The target is the HalOD1 output domain-containing protein from Halegenticoccus soli, possibly a single domain of it.

Target sequence: MTTEETPRESDPSRYRLRPFELPSEGVYFAVAAAKNCSPLELQPLDVAIDPDALDALFRSDRGAEALRLTFRYCGREVVVSPDEIRVCDRRAAEPEPVDD

Starting binder sequence: DKEKSLKLINKRGKYSEAVLILREKILELREKILELEDSDSDDADELKEEIEELIEEIMEEIEEAEKSSDDDSDAIRFVKFELRVVIKEWPKLK

Co-folded model of the target and the binder:
Amino acid sequence: MTTEETPRESDPSRYRLRPFELPSEGVYFAVAAAKNCSPLELQPLDVAIDPDALDALFRSDRGAEALRLTFRYCGREVVVSPDEIRVCDRRAAEPEPVDD
Amino acid sequence: DKEKSLKLINKRGKYSEAVLILREKILELREKILELEDSDSDDADELKEEIEELIEEIMEEIEEAEKSSDDDSDAIRFVKFELRVVIKEWPKLK
């Protein structure tokens, strides 16, 4: 069976949030899957983004239908949408922040 | 550097001391599990006991923290999620 959809160039890993799954929880699983590792090997999400603020931003009662949030975590670019998390396998932010 | 990481986590001033202690213990737990993954059989049994004891300790402290304050509820929810991940993944390393 050939895929009927044309995947985008460098298509990132896509993780569909389950019902009642919070974005902070999905990020752990999405990034672990993209890195092919256990979630236990990931640095704490807190050092990259406030998990409570992330979850609050995407609560359904806030009208988040078009909202997207992008941040760096574990050397990857993570894009959070209301029902999906995308993780770029290519380390999109491998810039040289030597001044940081 | 766990001390620097904990200061970064509480940079916003929203977490109580109880939550910070829990987060430190979660970091310690994850380090011990990764150490177990790399250990030989001589060290593995001791590490497994330490991991099991730390898991139980964290569970008890979460319950105590939940009774003490509703202000920490979101932070405790995420600590509980992190612990659930550990409990699910840790037996796979045995």

Nothing here is assayed; every structure and every effect on binding is a model's prediction.

Our model estimates that replacing Ile9 with Ala, in the binder's first helix, greatly diminishes binding. Ile9 rests against the target's Asp46, which a lone methyl group may be too short to reach. The variant cannot be placed reliably on the target, so its contacts are unknown.

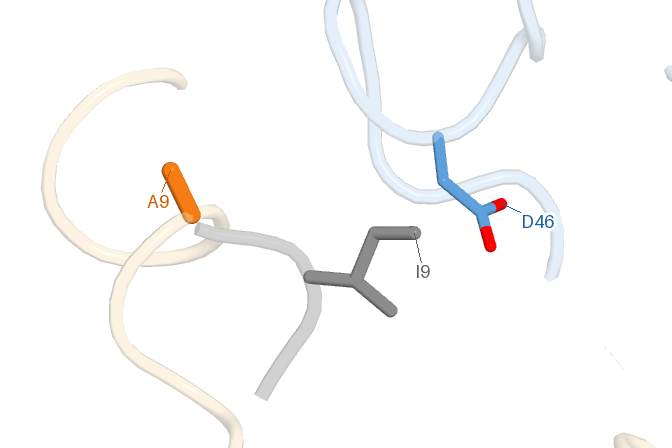
Ile9 to Ala near the target's Asp46, with the old side chain in gray, the new one in orange and the target in blue. Here and below, any dashes link polar atoms that lie close in one sampled model; the text follows the consensus of the predictions, so the two can differ.

Once Ile9 to Ser is introduced, the starting design becomes a much weaker predicted binder. Again no dependable complex emerges. Serine is polar and alanine is not, so their shared lack of bulk beside the target's Asp46 is the likelier problem.

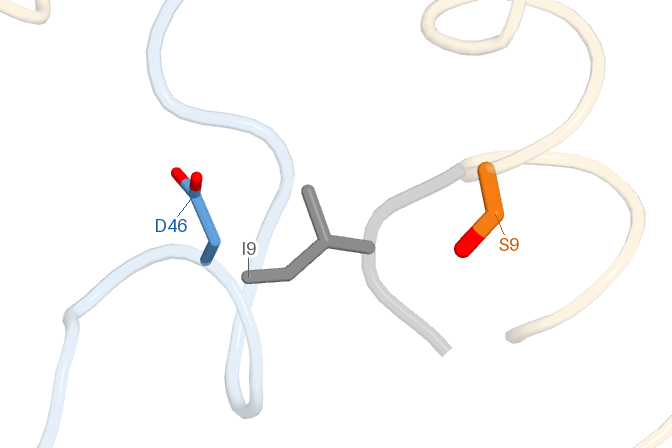
Ile9 to Ser near the target's Asp46.

The predicted effect of Ile9 to Leu with Glu82 to Phe, judged against the running best (still the starting design), is a large reduction in binding. Leucine keeps the size of Ile9 but branches differently. Phenylalanine cannot make the hydrogen bond that Glu82, in the binder's fourth helix, forms with the target's Tyr28. Either change could be responsible.

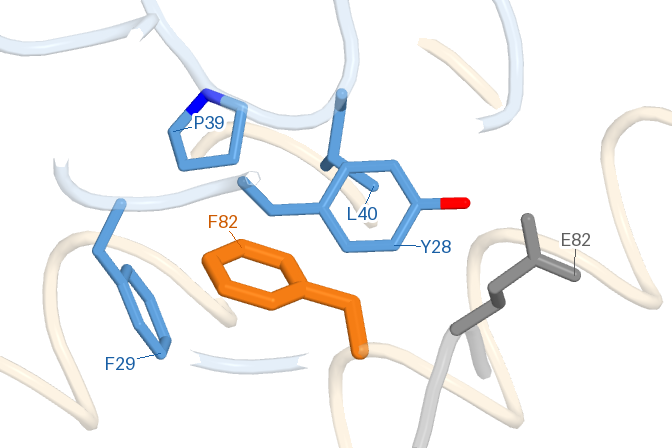
Glu82 to Phe near the target's Tyr28, Phe29, Pro39 and Leu40.

Our model estimates that Lys14 to Gln, in a binder loop, diminishes binding. Lys14 forms salt bridges with the target's Asp50 and Asp52. The variant's placement is uncertain, but neutral glutamine presumably suits this acidic patch less well.

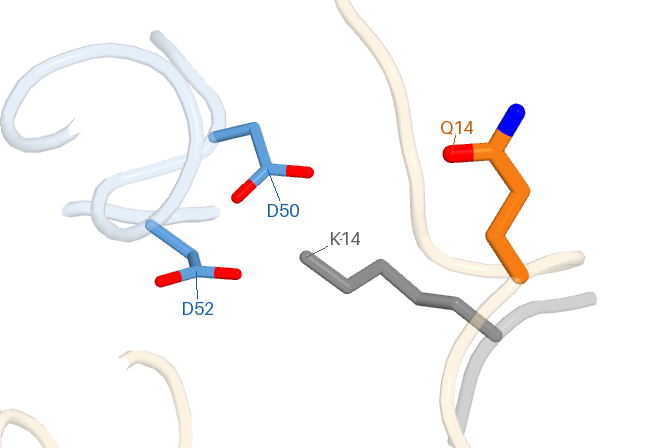
Lys14 to Gln near the target's Asp50 and Asp52.

With Val86 to Tyr and Glu89 to Leu in the fourth helix, the binder is predicted to be much weaker. Both original residues lie against the target's Leu40, and Glu89 also meets its Pro39. Tyrosine may crowd the site or leucine may fit it poorly; no trustworthy complex is available to decide.

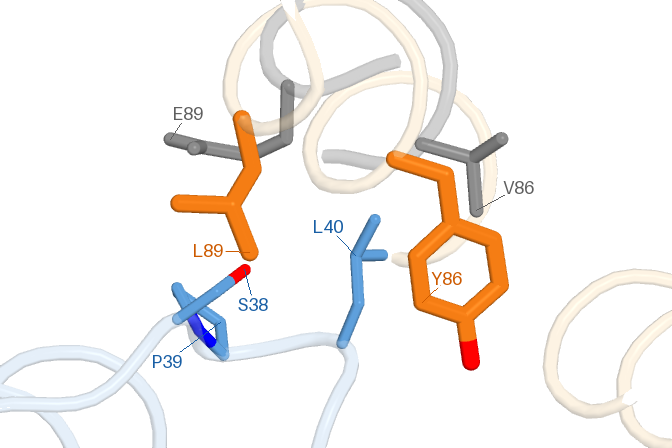
Val86 to Tyr and Glu89 to Leu near the target's Ser38, Pro39 and Leu40.

The computed effect of Phe78 to Val with Glu82 to Arg is a steep drop in binding. The Phe78 ring, in the fourth helix, sits among the target's Ser24, Tyr28, Leu45 and Pro51, and valine would cover less of that surface. Arginine reverses the charge at position 82 and may disrupt the hydrogen bond to Tyr28.

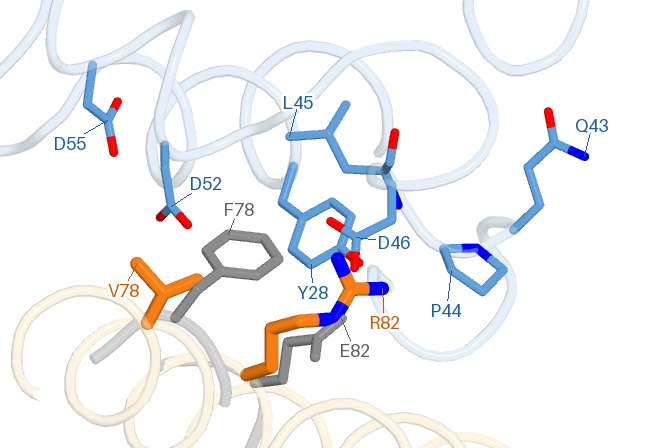
Phe78 to Val and Glu82 to Arg near the target's Tyr28, Leu45 and Asp46.

Our model estimates that Arg77 to Trp with Phe78 to Val sharply diminishes binding. The binder's Arg77 leans on the target's Leu22, and tryptophan trades its flexible, charged chain for a rigid ring system. Val78 is common to this design and the previous one, but is never tested alone.

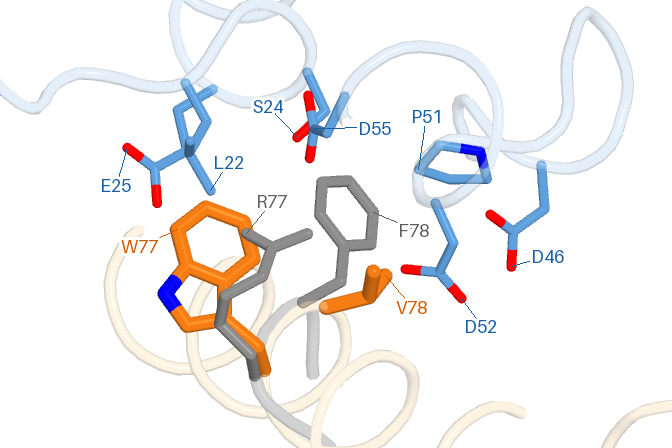
Arg77 to Trp and Phe78 to Val near the target's Leu22, Ser24, Pro51 and Asp52.

Once Lys14 to Ser and Phe78 to Met are introduced, the modelled binder becomes far weaker. Serine, like glutamine, gives up the charge facing the target's Asp50 and Asp52. Methionine stays hydrophobic but lacks the flat ring, which may add to the loss.

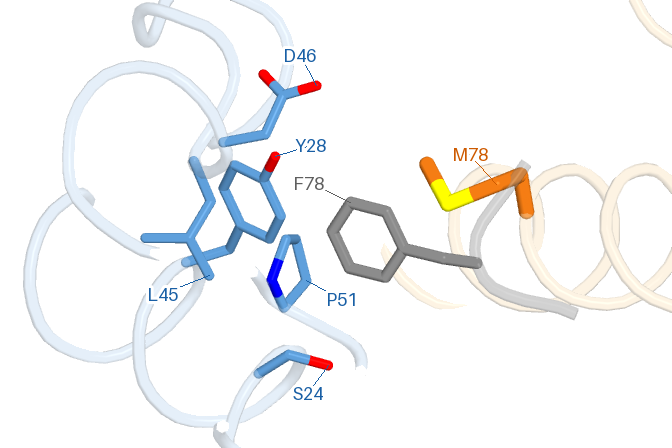
Phe78 to Met near the target's Ser24, Tyr28, Leu45 and Pro51.

Judged against the running best, Glu89 to Gln brings a large reduction in predicted binding. Glutamine has nearly the same shape, so the charge may matter. The contacts of Glu89, with the target's nonpolar Pro39 and Leu40, do not explain why.

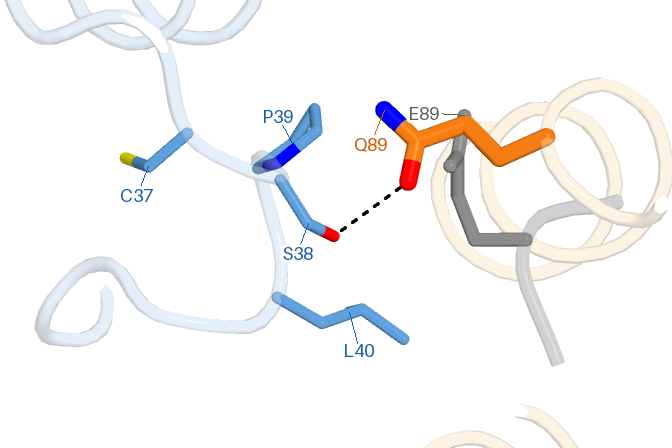
Glu89 to Gln near the target's Ser38, Pro39 and Leu40.

Our model estimates that Arg30 to Tyr with Arg77 to His greatly diminishes binding. From the binder's second helix, Arg30 hydrogen bonds to the target's backbone at Leu40 and Leu42, an arrangement tyrosine is unlikely to reproduce. Histidine also shortens the side chain beside the target's Leu22, so the cause is ambiguous.

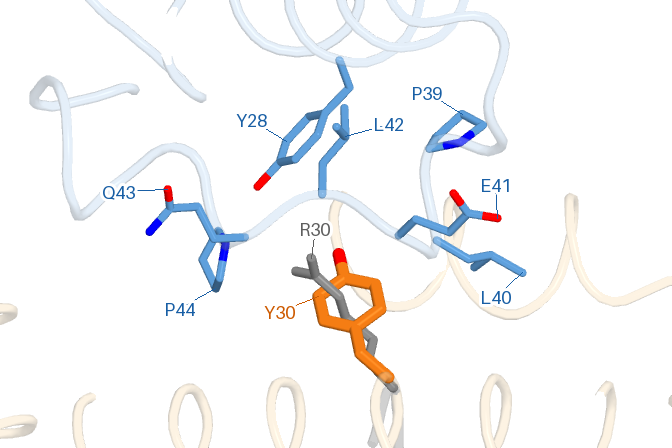
Arg30 to Tyr near the target's Leu40, Glu41 and Leu42.

Once Phe78 to Asn and Lys88 to Arg are introduced, the design becomes a tighter predicted binder. Lys88, in the fourth helix, has no lasting target contact, whereas Arg88 forms salt bridges with the target's Glu21 and Glu25 and lies against Phe29. Asn78 only grazes the target's Asp46, Asp50, Pro51 and Asp52.

The binder's Phe81 leaves the target's Phe29 and gains Ser24 and Leu45, partly covering the ground vacated by Phe78. The Ile9 contact with the target's Asp46 and the Lys14 bridge to Asp50 are lost. Arg88 plausibly drives the gain, although neither replacement is isolated. Both are carried forward in the running best.

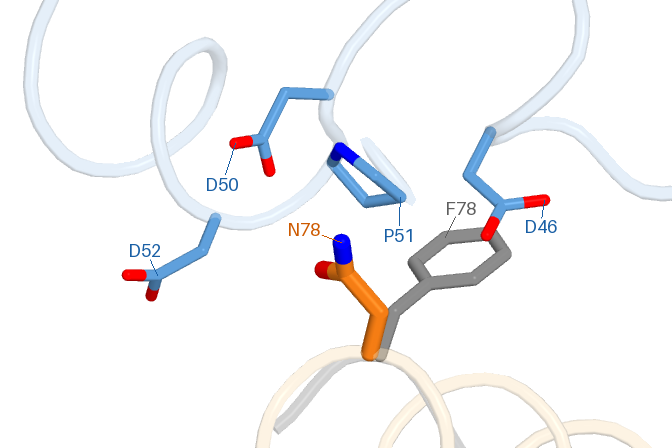
Phe78 to Asn near the target's Asp46, Asp50, Pro51 and Asp52.

The predicted effect of Arg30 to Asn with Arg88 to Trp is a large reduction in binding. Asparagine is probably too short to reach the target's backbone at Leu42, and tryptophan cannot form salt bridges with its Glu21 and Glu25. Either loss could suffice.

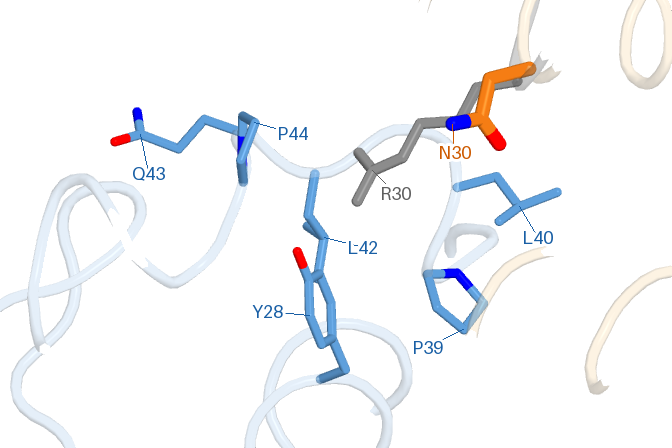
Arg30 to Asn near the target's Leu40 and Leu42.

Our model estimates that Leu27 to Met with Leu34 to Ile, both in the second helix, strongly diminishes binding. Leu27 merely brushes the target's Pro44, while Leu34 sits against its Leu40 and Glu41. Isoleucine branches nearer the backbone and may disturb that fit or the helix itself, but the variant's contacts are unresolved.

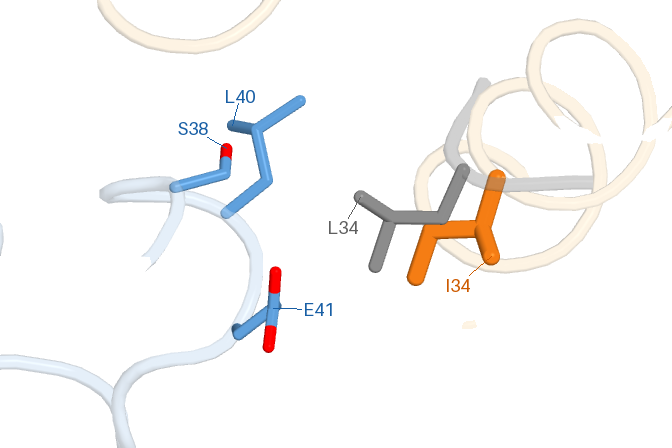
Leu34 to Ile near the target's Ser38, Leu40 and Glu41.

With Asp43 to Glu in its third helix, the binder is predicted to become much tighter. Neither side chain keeps contact with the target. Elsewhere, the binder's Ile9 regains Asp46, its Asn78 hydrogen bonds to the Asp52 backbone and its Val85 meets Phe29, while its Glu82 loses Pro44 and Leu45. Glutamate generally favors helices more than aspartate does, so it may steady the fold, though the contacts show no direct cause. Glu43 joins the running best.

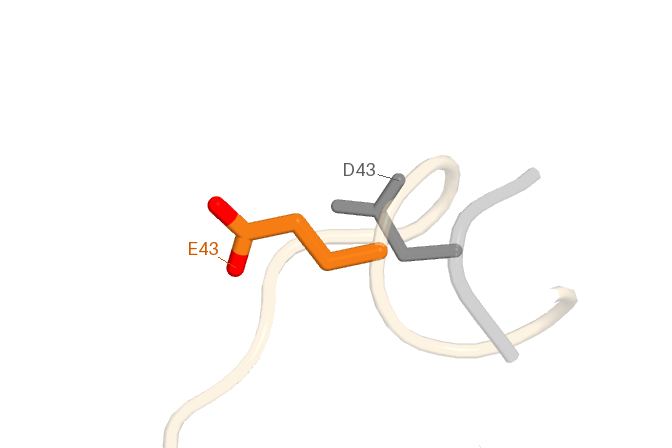
Asp43 to Glu, with no target residue close enough to be drawn.

The computed effect of Met59 to Lys with Phe81 to Leu, judged against the running best, is improved binding. Position 59, in the third helix, stays clear of the target. Leu81 keeps the ring's contacts with the target's Ser24, Glu25, Tyr28 and Pro51 but gives up Leu45, and the binder's Val85 now reaches Pro39. The smaller side chain may let the fourth helix settle better, though Lys59 could also contribute. Both are kept.

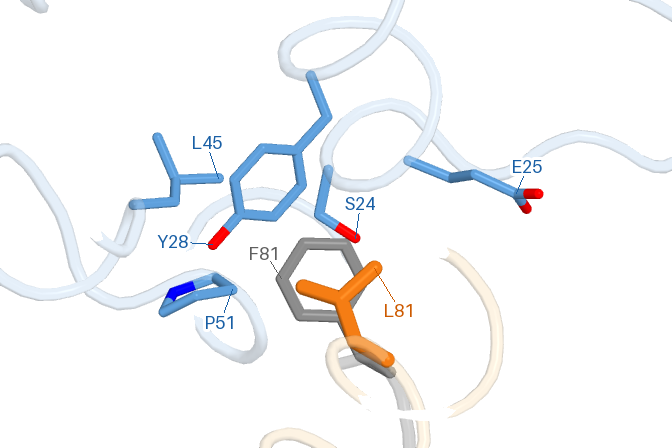
Phe81 to Leu near the target's Ser24, Glu25, Tyr28, Leu45 and Pro51.

Our model estimates that Asp74 to Pro with Arg77 to Ala greatly diminishes binding. Proline removes a negative charge close to the target's Asp50 and Asp52, and makes only faint contact. Arg77 by now forms a salt bridge with Asp52, which alanine can touch but cannot pair with. The binder also loses the hydrogen bond from Asn78 to Asp50 and packing by Ile9 and Leu34.

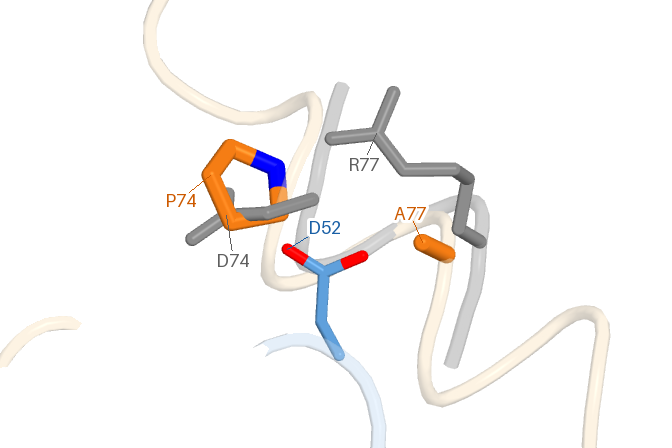
Asp74 to Pro and Arg77 to Ala near the target's Asp52.

Once Ile21 to Glu and Asp74 to Pro are introduced, the predicted binder is neither appreciably tighter nor weaker. Position 21, in the binder's second helix, makes no sustained target contact, and Pro74 rests on the target's Asp52. Proline therefore seems tolerable, which points to Ala77 as the likelier cause of the previous loss. Neither replacement is kept.

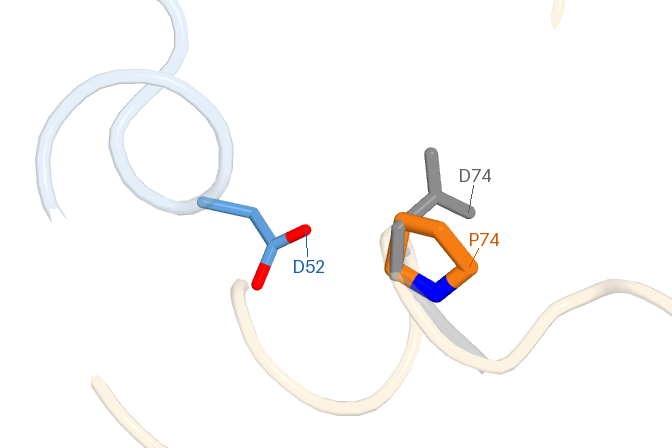
Asp74 to Pro near the target's Asp52.

The best design overall carries Asp43 to Glu, Met59 to Lys, Phe78 to Asn, Phe81 to Leu and Lys88 to Arg. It is predicted to bind far better than the start, with a confidently modelled interface.

Final binder sequence: DKEKSLKLINKRGKYSEAVLILREKILELREKILELEDSDSDEADELKEEIEELIEEIKEEIEEAEKSSDDDSDAIRNVKLELRVVIREWPKLK

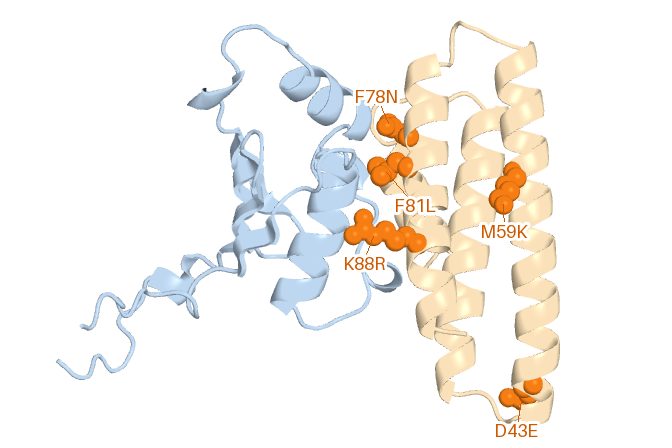
The whole final complex, with the target in pale blue, the binder in pale orange and the changed side chains as orange spheres.

Against this acidic target, the predictions favor well-placed positive charges: the binder's Arg84 and Arg88 at the target's Glu25, Arg88 also at Glu21, Arg23 at Asp46, Lys14 at Asp50 and Arg77 at Asp52. They favor a long hydrogen-bond donor, Arg30, for the target's backbone at Leu40 and Leu42. The binder's Asn78 and Glu82 supply hydrogen bonds to the target's Asp50 and Tyr28, respectively.

For packing, the predictions favor moderately sized aliphatic side chains on the binder: Leu81 and Val85 against the target's Tyr28, Ile33, Leu34 and Val86 around its Leu40, and Ile9 against its Pro44 and Asp46. Aromatic rings appear dispensable at binder positions 78 and 81, and glutamate is preferred at 89 and, away from the interface, at 43. The predictions argue against shrinking Ile9 or neutralizing Lys14 or Glu89. Less certainly, since these changes come only in pairs, they also disfavor giving up the arginine at binder position 30, 77 or 88.